# Side-chain edits in a minibinder against a thioredoxin-family protein

The target is a protein of the thiol-disulfide isomerase and thioredoxin family, possibly a single domain of it. Its binding site consists mostly of loops, which offer exposed backbone alongside hydrophobic side chains.

Target sequence: MDELEMIRRKKMLELMKRAGMIEVKPKRKVVIEVITAPGCPYCPIAVQMAKELEGKYEGVVARELSVATPEGQRKAMEHNILGTPTILIDNRVEFIGVPNFAEFEKRVRERLGLGAPR

Starting binder sequence: DDEEIEEELFELFLALMSMSFSQEDLKNKNKARRIARRQRRQSRRILRRLRRALRRAIRRGKKRLIRRARQIIRSTKRTIRRNKRLLRRALQ

Predicted complex (target, then binder):
């Protein structure tokens, strides 16, 4: 499938959406999990970034998981998380510490199938 | 007493997990050095307390607490190693 054919397909789908002929869904859903801990000074910043991406992109779900909870502890052990914040995207460790927002957004867009932001 | 050891292990686990940084801070060499020194000191204090809690759990024969203490000790050692790697990269 070449790039030109992909562009034509995308344009056709946009036209069909405007005509009300189809319901457009995101290519896939992306789950962001921000592993946090009580007393972590940078954790609110990472949670805010994840929530901003959830609000900006259809198909993104963002969750905060504190290691003070059983689920957060399980995630920390499963992924050998050694500090917070740690950001999981679709159950993979993608960022340790507060990331650069543009890099975070780029990674989320890649998982949605949208490519890099412009 | 068993609750006391378990509570201390949980507090040490939370202290370990609360160590935090941002990637932007690591780009600043002075901030990166301050973070590394603080977190190294914190990790070493946590490790000493974990070793004491482990010895208490061993003296009491409490297998679950021994296992938990060893788990957190392994995590603390990994954190110390990871922090050394992050600083080495930030200082280059």
């Amino acid at each position: 499938m070449d790039e030109l054919e992909m562009i034509r397909r995308k344009k056709m789908l946009e036209l069909m959406k405007r005509a009300g002929m189809i319901e457009v869904k995101p290519k896939r859903k992306v789950v962001i999990e921000v592993i946090t801990a009580p007393g972590c000074p940078y954790c609110p910043i990472a949670v805010q970034m994840a929530k901003e991406l959830e609000g900006k992109y259809e198909g993104v779900v963002a969750r905060e998981l504190s290691v003070a909870t059983p689920e957060g502890q399980r995630k920390a052990m499963e992924h050998n998380i050694l500090g917070t914040p740690t950001i999981l995207i679709d159950n993979r460790v993608e960022f340790i510490g507060v990331p650069n927002f543009a890099e975070f957004e780029k990674r989320v867009r890649e998982r949605l199938g949208l490519g890099a932001p412009r | 007493d068993d609750e006391e050891i378990e509570e201390e292990l949980f507090e040490l686990f939370l202290a370990l997990m609360s160590m935090s940084f941002s990637q932007e801070d690591l780009k600043n060499k002075n901030k990166a050095r301050r973070i590394a020194r603080r977190q190294r000191r914190q990790s070493r204090r946590i490790l000493r307390r974990l070793r004491r809690a482990l010895r208490r759990a061993i003296r009491r024969g409490k297998k679950r607490l021994i296992r938990r203490a060893r788990q957190i000790i392994r995590s603390t050692k990994r954190t110390i190693r990871r922090n050394k790697r992050l600083l080495r990269r930030a200082l280059q």

All structures and binding outcomes were computed from models of the complex, not measured.

In the 92-residue starting binder, helix 1 lay against target Val67, Ala68, Gln73, Ile81 and Leu82. The following loop and the start of helix 2 met target Tyr42, Thr84 and Ile96 to Val98, while helix 4 reached target Leu82. Each trial edited the baseline, meaning the best binder so far, and was compared with it.

## Trial 1

Histidine in place of Met17, in helix 1, was predicted to destabilize the complex severely. The methionine had rested against target Val67, Ile81 and Leu82, with its backbone hydrogen-bonded to target Thr84. The variant could not be placed reliably, so its contacts are unknown. A rigid, polar ring may fit this hydrophobic spot poorly.

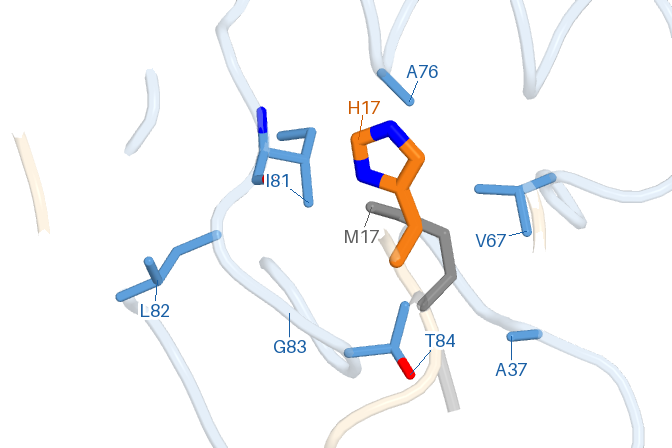
Histidine (orange) in place of binder Met17 (gray), with target residues including Val67, Ile81, Leu82 and Thr84 (blue). In every panel, a dashed line is a polar contact in that particular model; a bond that most other predictions lack is treated as absent in the text.

## Trial 2

Leucine in place of Ser75 and methionine in place of Arg78, both in helix 4, improved predicted binding. The serine had only grazed target Leu82, whereas the leucine lay against target Met77 and Asn80. The methionine kept the arginine's contact with target Leu82 and added Asn80, and binder Gln71 reached target Met77. Broader nonpolar coverage probably helped, though neither edit was tested alone. Both entered the baseline.

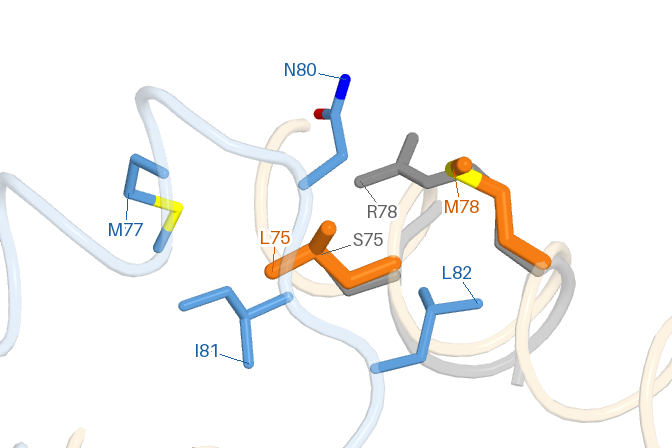
Leucine in place of Ser75 and methionine in place of Arg78, with target Met77, Asn80 and Leu82.

## Trial 3

With tyrosine in place of Phe10 and threonine in place of Ser18, both in helix 1, the design ranked far worse. Position 10 largely lost its packing against target Ala68, and position 18 still only skimmed the target's Ala37 to Cys40 loop. The binder's loop lost contacts with target Thr84, Gly97 and Val98. Either the added hydroxyl or the branched threonine may have shifted the fit.

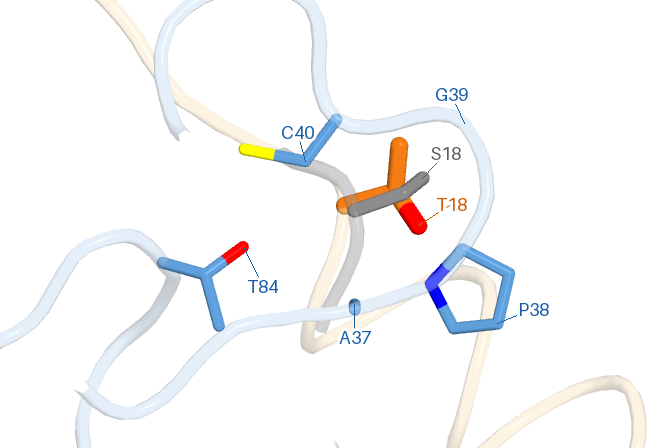
Threonine in place of Ser18, with target Ala37 to Cys40 and Thr84.

## Trial 4

Lysine in place of Thr79, in helix 4, was predicted to stabilize the complex greatly. Like the threonine, it hydrogen-bonded to the backbone of target Leu82, but it also packed against that residue, as binder Leu75 now did. Lysine probably suits this spot because its hydrocarbon stem can cover a leucine while its amine reaches a carbonyl. The edit was carried forward.

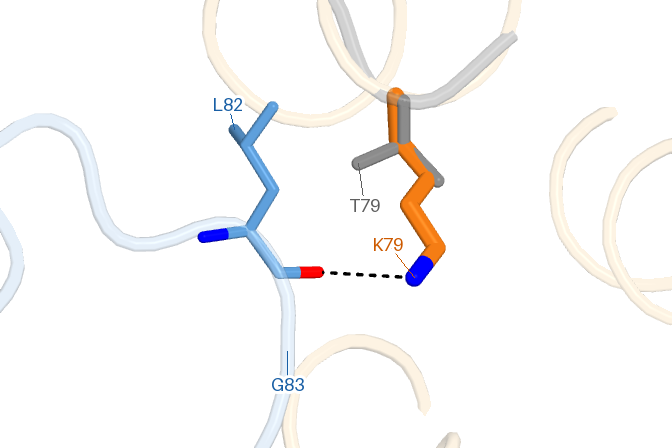
Lysine in place of Thr79, with target Leu82 and Gly83.

## Trial 5

Isoleucine in place of Arg40 (helix 3) and phenylalanine in place of Arg68 (helix 4) were predicted to improve binding. Binder position 40 made no lasting target contact either way, while position 68 traded a hydrogen bond to target Gln73 for packing against target Met77. Binder Phe10 reached target Gln73, and binder Met19 lost its backbone bond to target Thr84. Aromatic rings pair well with methionine, a plausible but unisolated cause. Both edits were kept.

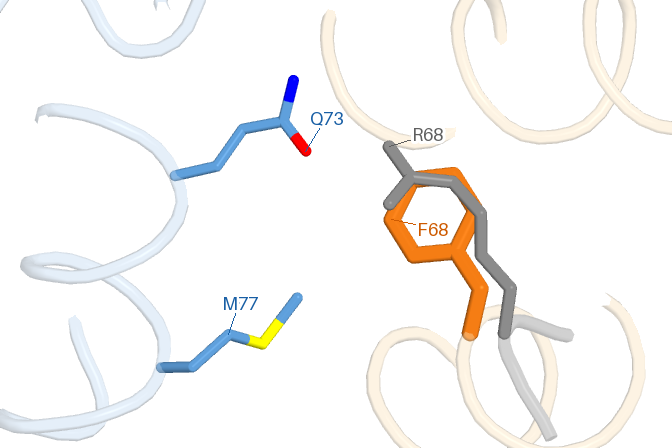
Phenylalanine in place of Arg68, with target Gln73 and Met77.

## Trial 6

Proline in place of Ser20 and valine in place of Phe21, both in the loop, reduced predicted binding. The proline added contact with target Pro41, and the valine's backbone bonded to target Thr84 instead of Val98. Binder Gln23 also lost its bond to target Val98, and binder Ser22 and Asp25 let go of target Tyr42. The loop appears to have settled differently, at its neighbours' expense.

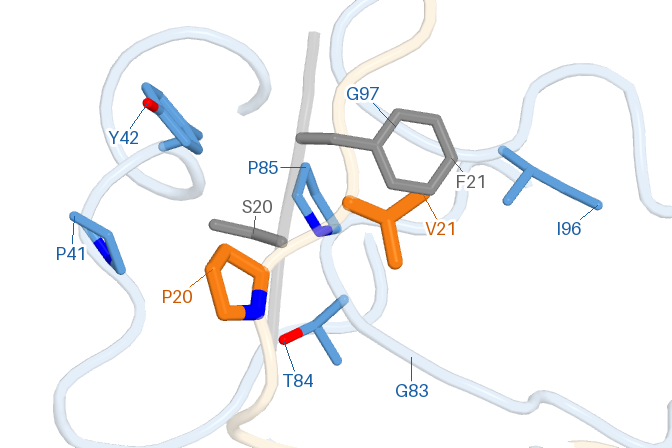
Proline in place of Ser20 and valine in place of Phe21, with target Pro41, Tyr42, Thr84 and Ile96.

## Trial 7

The variant with leucine in place of Ser18 and tyrosine in place of Ser20 ranked worse. The leucine reached target Cys40, and the tyrosine added target Pro85 and Gly97 to the serine's contact with Tyr42. However, binder Phe10 lost target Gln73, and binder Leu14 lost target Val67 and Ala68. The added bulk may have levered helix 1 away.

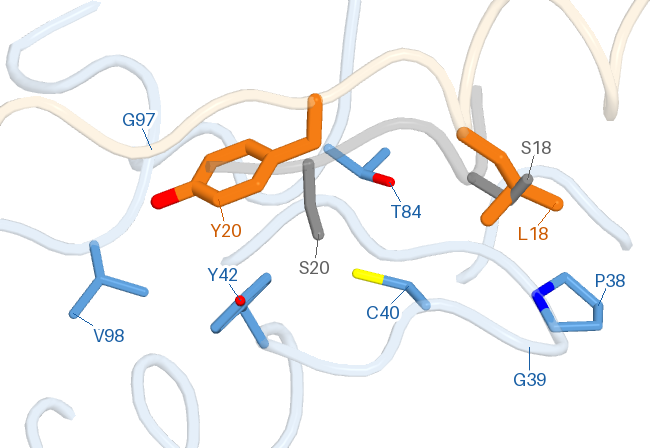
Leucine in place of Ser18 and tyrosine in place of Ser20, with target Cys40, Tyr42 and Gly97.

## Trial 8

Leucine in place of Ser20, with phenylalanine in place of Gln71 in helix 4, was predicted to impair binding sharply. The leucine added target Thr84 and Pro85, and position 71 stayed against target Met77. Binder Phe13 lost target Ala76 and Met77, and binder Phe10 lost target Gln73. Either larger side chain could have displaced helix 1.

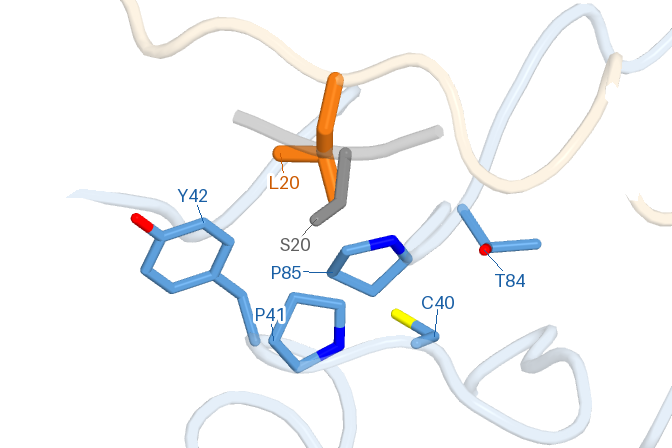
Leucine in place of Ser20, with target Tyr42, Thr84 and Pro85.

## Trial 9

Glutamate in place of Met19 (loop) and alanine in place of Gln23 (helix 2) were predicted to destabilize the complex. Position 19 remained at the fringe of target Gly83 and Thr84. The alanine kept the backbone bond to target Val98 but lacked the glutamine's side-chain bond to the backbone of target Ile96, and binder Asp25 lost its bond to target Tyr42. These losses may explain the result, although the new charge could also matter.

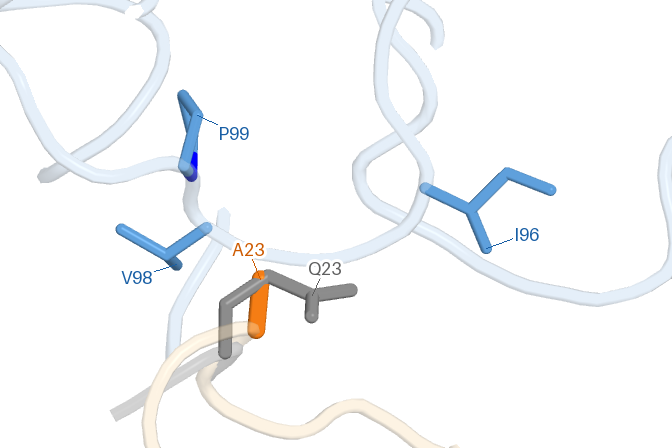
Alanine in place of Gln23, with target Ile96, Val98 and Pro99.

## Trial 10

With glutamine in place of Met17 and histidine in place of Phe21, predicted binding was essentially unchanged. The glutamine still lay against target Val67 and Ile81, gave up Leu82, and hydrogen-bonded to the target backbone at Ile81 and Gly83. The histidine added a bond to the backbone of target Ile96. The new bonds may only have repaid the cost of burying polar groups, and the baseline stood.

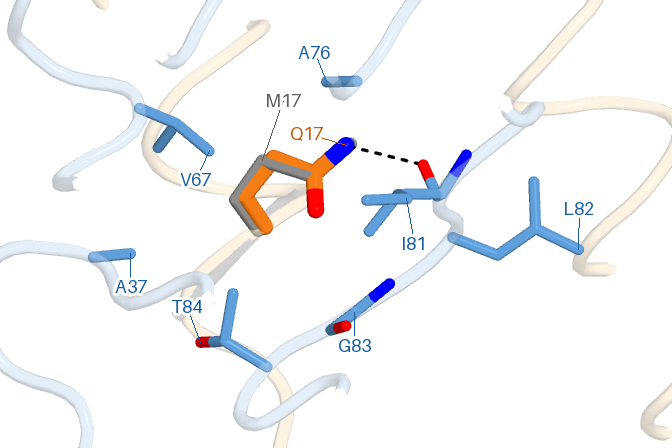
Glutamine in place of Met17, with target Val67, Ile81, Gly83 and Thr84.

## Trial 11

Alanine in place of Ser18 ranked about level with the baseline and was not kept. Both residues only brushed target Ala37 to Pro41 and Thr84, suggesting that the serine hydroxyl contributed little.

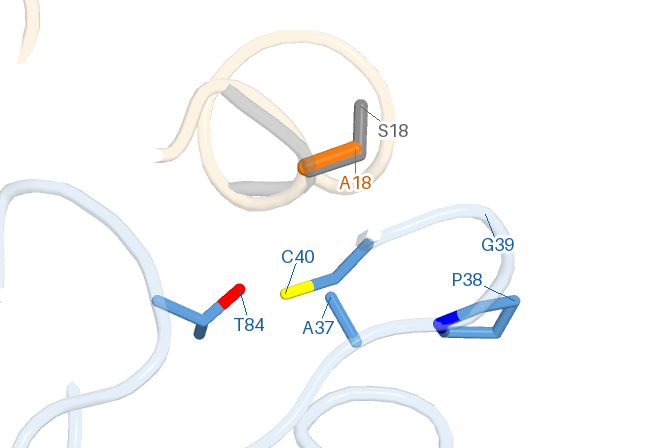
Alanine in place of Ser18, with target Ala37 to Cys40 and Thr84.

## Trial 12

Tyrosine in place of Met17 and alanine in place of Lys79 greatly reduced predicted binding. The tyrosine touched more of the target, including Ala76 and Gly83, but lost the backbone-to-backbone bond with target Thr84. The alanine gave up the lysine's bond and packing at target Leu82, which binder Leu75 also left. Both a ring at position 17 and the missing lysine could have contributed.

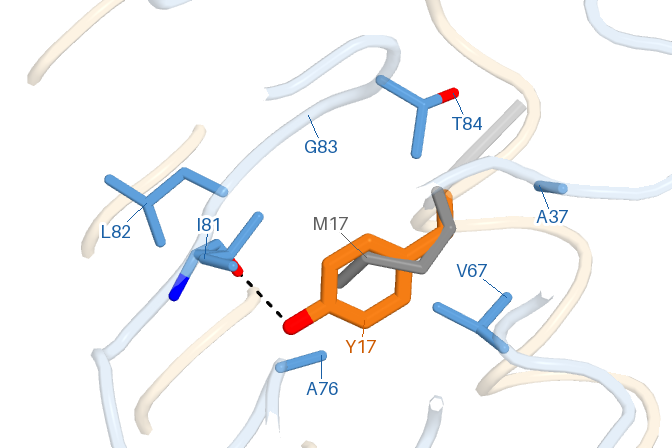
Tyrosine in place of Met17, with target Val67, Ala76 and Ile81 to Thr84.

## Trial 13

Threonine in place of Met78 and phenylalanine in place of Lys79 ranked far worse. Both still touched target Leu82, but the threonine did not reach target Asn80, and the phenylalanine's ring could not hydrogen-bond to the target backbone. Binder Arg82 picked up a bond to target Leu82, while binder Arg74 lost its bond to target Asn80. Helix 4 probably fitted this target loop less well overall.

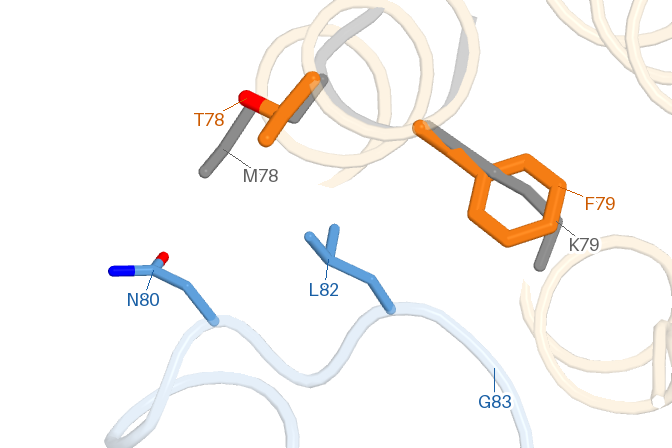
Threonine in place of Met78 and phenylalanine in place of Lys79, with target Asn80, Leu82 and Gly83.

## Trial 14

Tyrosine in place of Ser20 and glutamate in place of Lys79 were predicted to destabilize the complex strongly. The tyrosine added target Pro41, but the glutamate scarcely reached target Leu82, and binder Met17 and Leu75 lost that residue too. A carboxylate cannot donate a hydrogen bond to a backbone carbonyl, which may explain part of the decline.

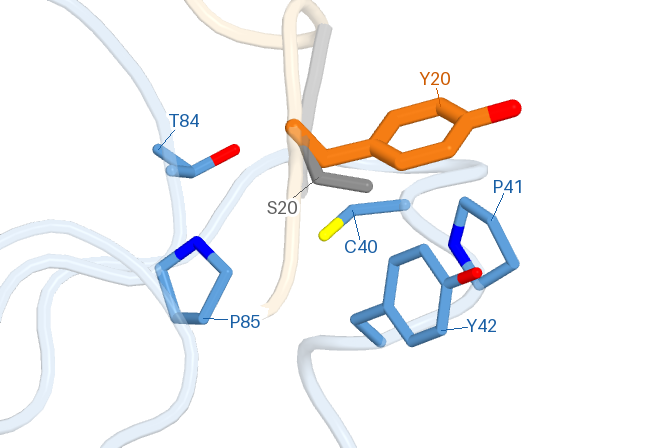
Tyrosine in place of Ser20, with target Pro41, Tyr42 and Pro85.

## Trial 15

Histidine in place of Phe21, with isoleucine in place of Leu86 in helix 4, left predicted binding about the same. The histidine preserved the phenylalanine's contacts with target Ile96, Gly97 and Val98 and added a bond to the Ile96 backbone. Binder position 86 had no persistent target contact before or after. Either flat ring seems adequate at position 21, and neither edit was retained.

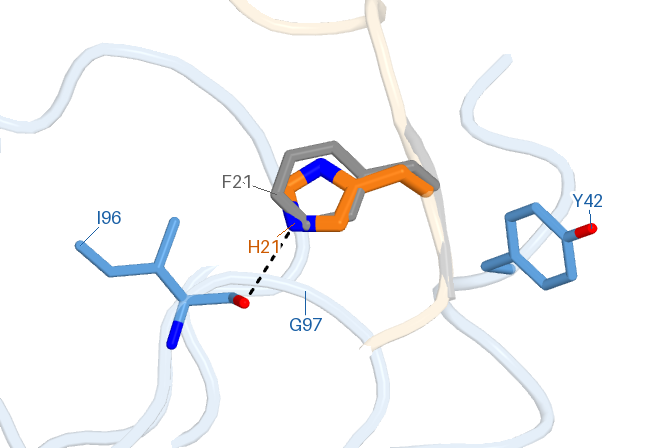
Histidine in place of Phe21, with target Tyr42, Ile96 and Gly97.

## Trial 16

Lysine in place of Leu14 (helix 1) and alanine in place of Arg82 (helix 4) were predicted to impair binding. The leucine had covered target Val67 and Ala68, whereas the lysine lay against target Pro38. The alanine kept little of the arginine's contact with target Leu82. Lost nonpolar packing at either position could account for the result.

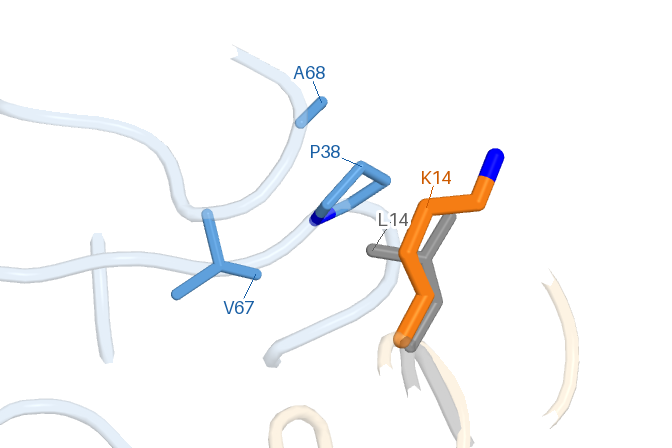
Lysine in place of Leu14, with target Pro38, Val67 and Ala68.

## The best design

The design from trial 5 was the best overall and ranked far better than the start. It carried isoleucine in place of Arg40, phenylalanine in place of Arg68, leucine in place of Ser75, methionine in place of Arg78 and lysine in place of Thr79.

Final binder sequence: DDEEIEEELFELFLALMSMSFSQEDLKNKNKARRIARRQIRQSRRILRRLRRALRRAIRRGKKRLIRFARQIIRLTKMKIRRNKRLLRRALQ

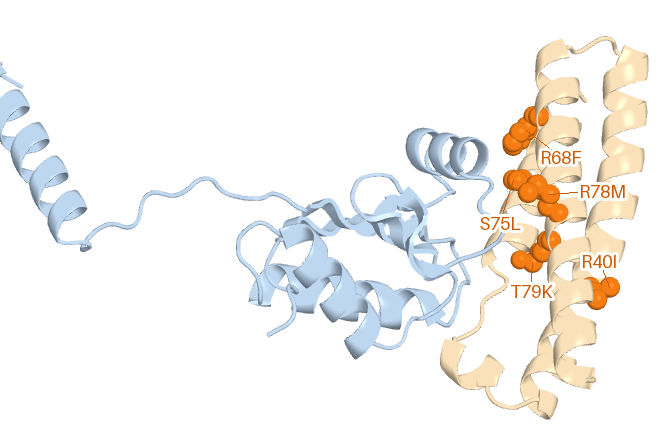
The final complex, with the target pale blue, the binder pale orange and the side chains that differ from the start as orange spheres.

## What this target wants from a binder

The predictions favor nonpolar cover for target Met77 and Leu82, combined with hydrogen bonds to exposed target backbone. On binder helix 4, lysine at 79 has the clearest support. Phe68, Leu75 and Met78 extend the cover, though each arrived in a paired edit, and Arg82 adds packing.

On binder helix 1, the models favor keeping hydrophobic Phe10, Phe13 and Leu14, with a flexible, unbranched residue such as methionine or glutamine at 17 and a small one at 18. In the binder's loop and helix 2, they favor serine at 20, a flat ring at 21, and the hydrogen-bonding Gln23 and Asp25.

The predictions argue against histidine at binder position 17. On the weaker evidence of paired edits, they also disfavor tyrosine there, larger residues at 18 or 20, and alanine, phenylalanine or glutamate at 79. Extra contacts at an edited position did not improve predicted binding when helix 1 or the loop lost its seating elsewhere.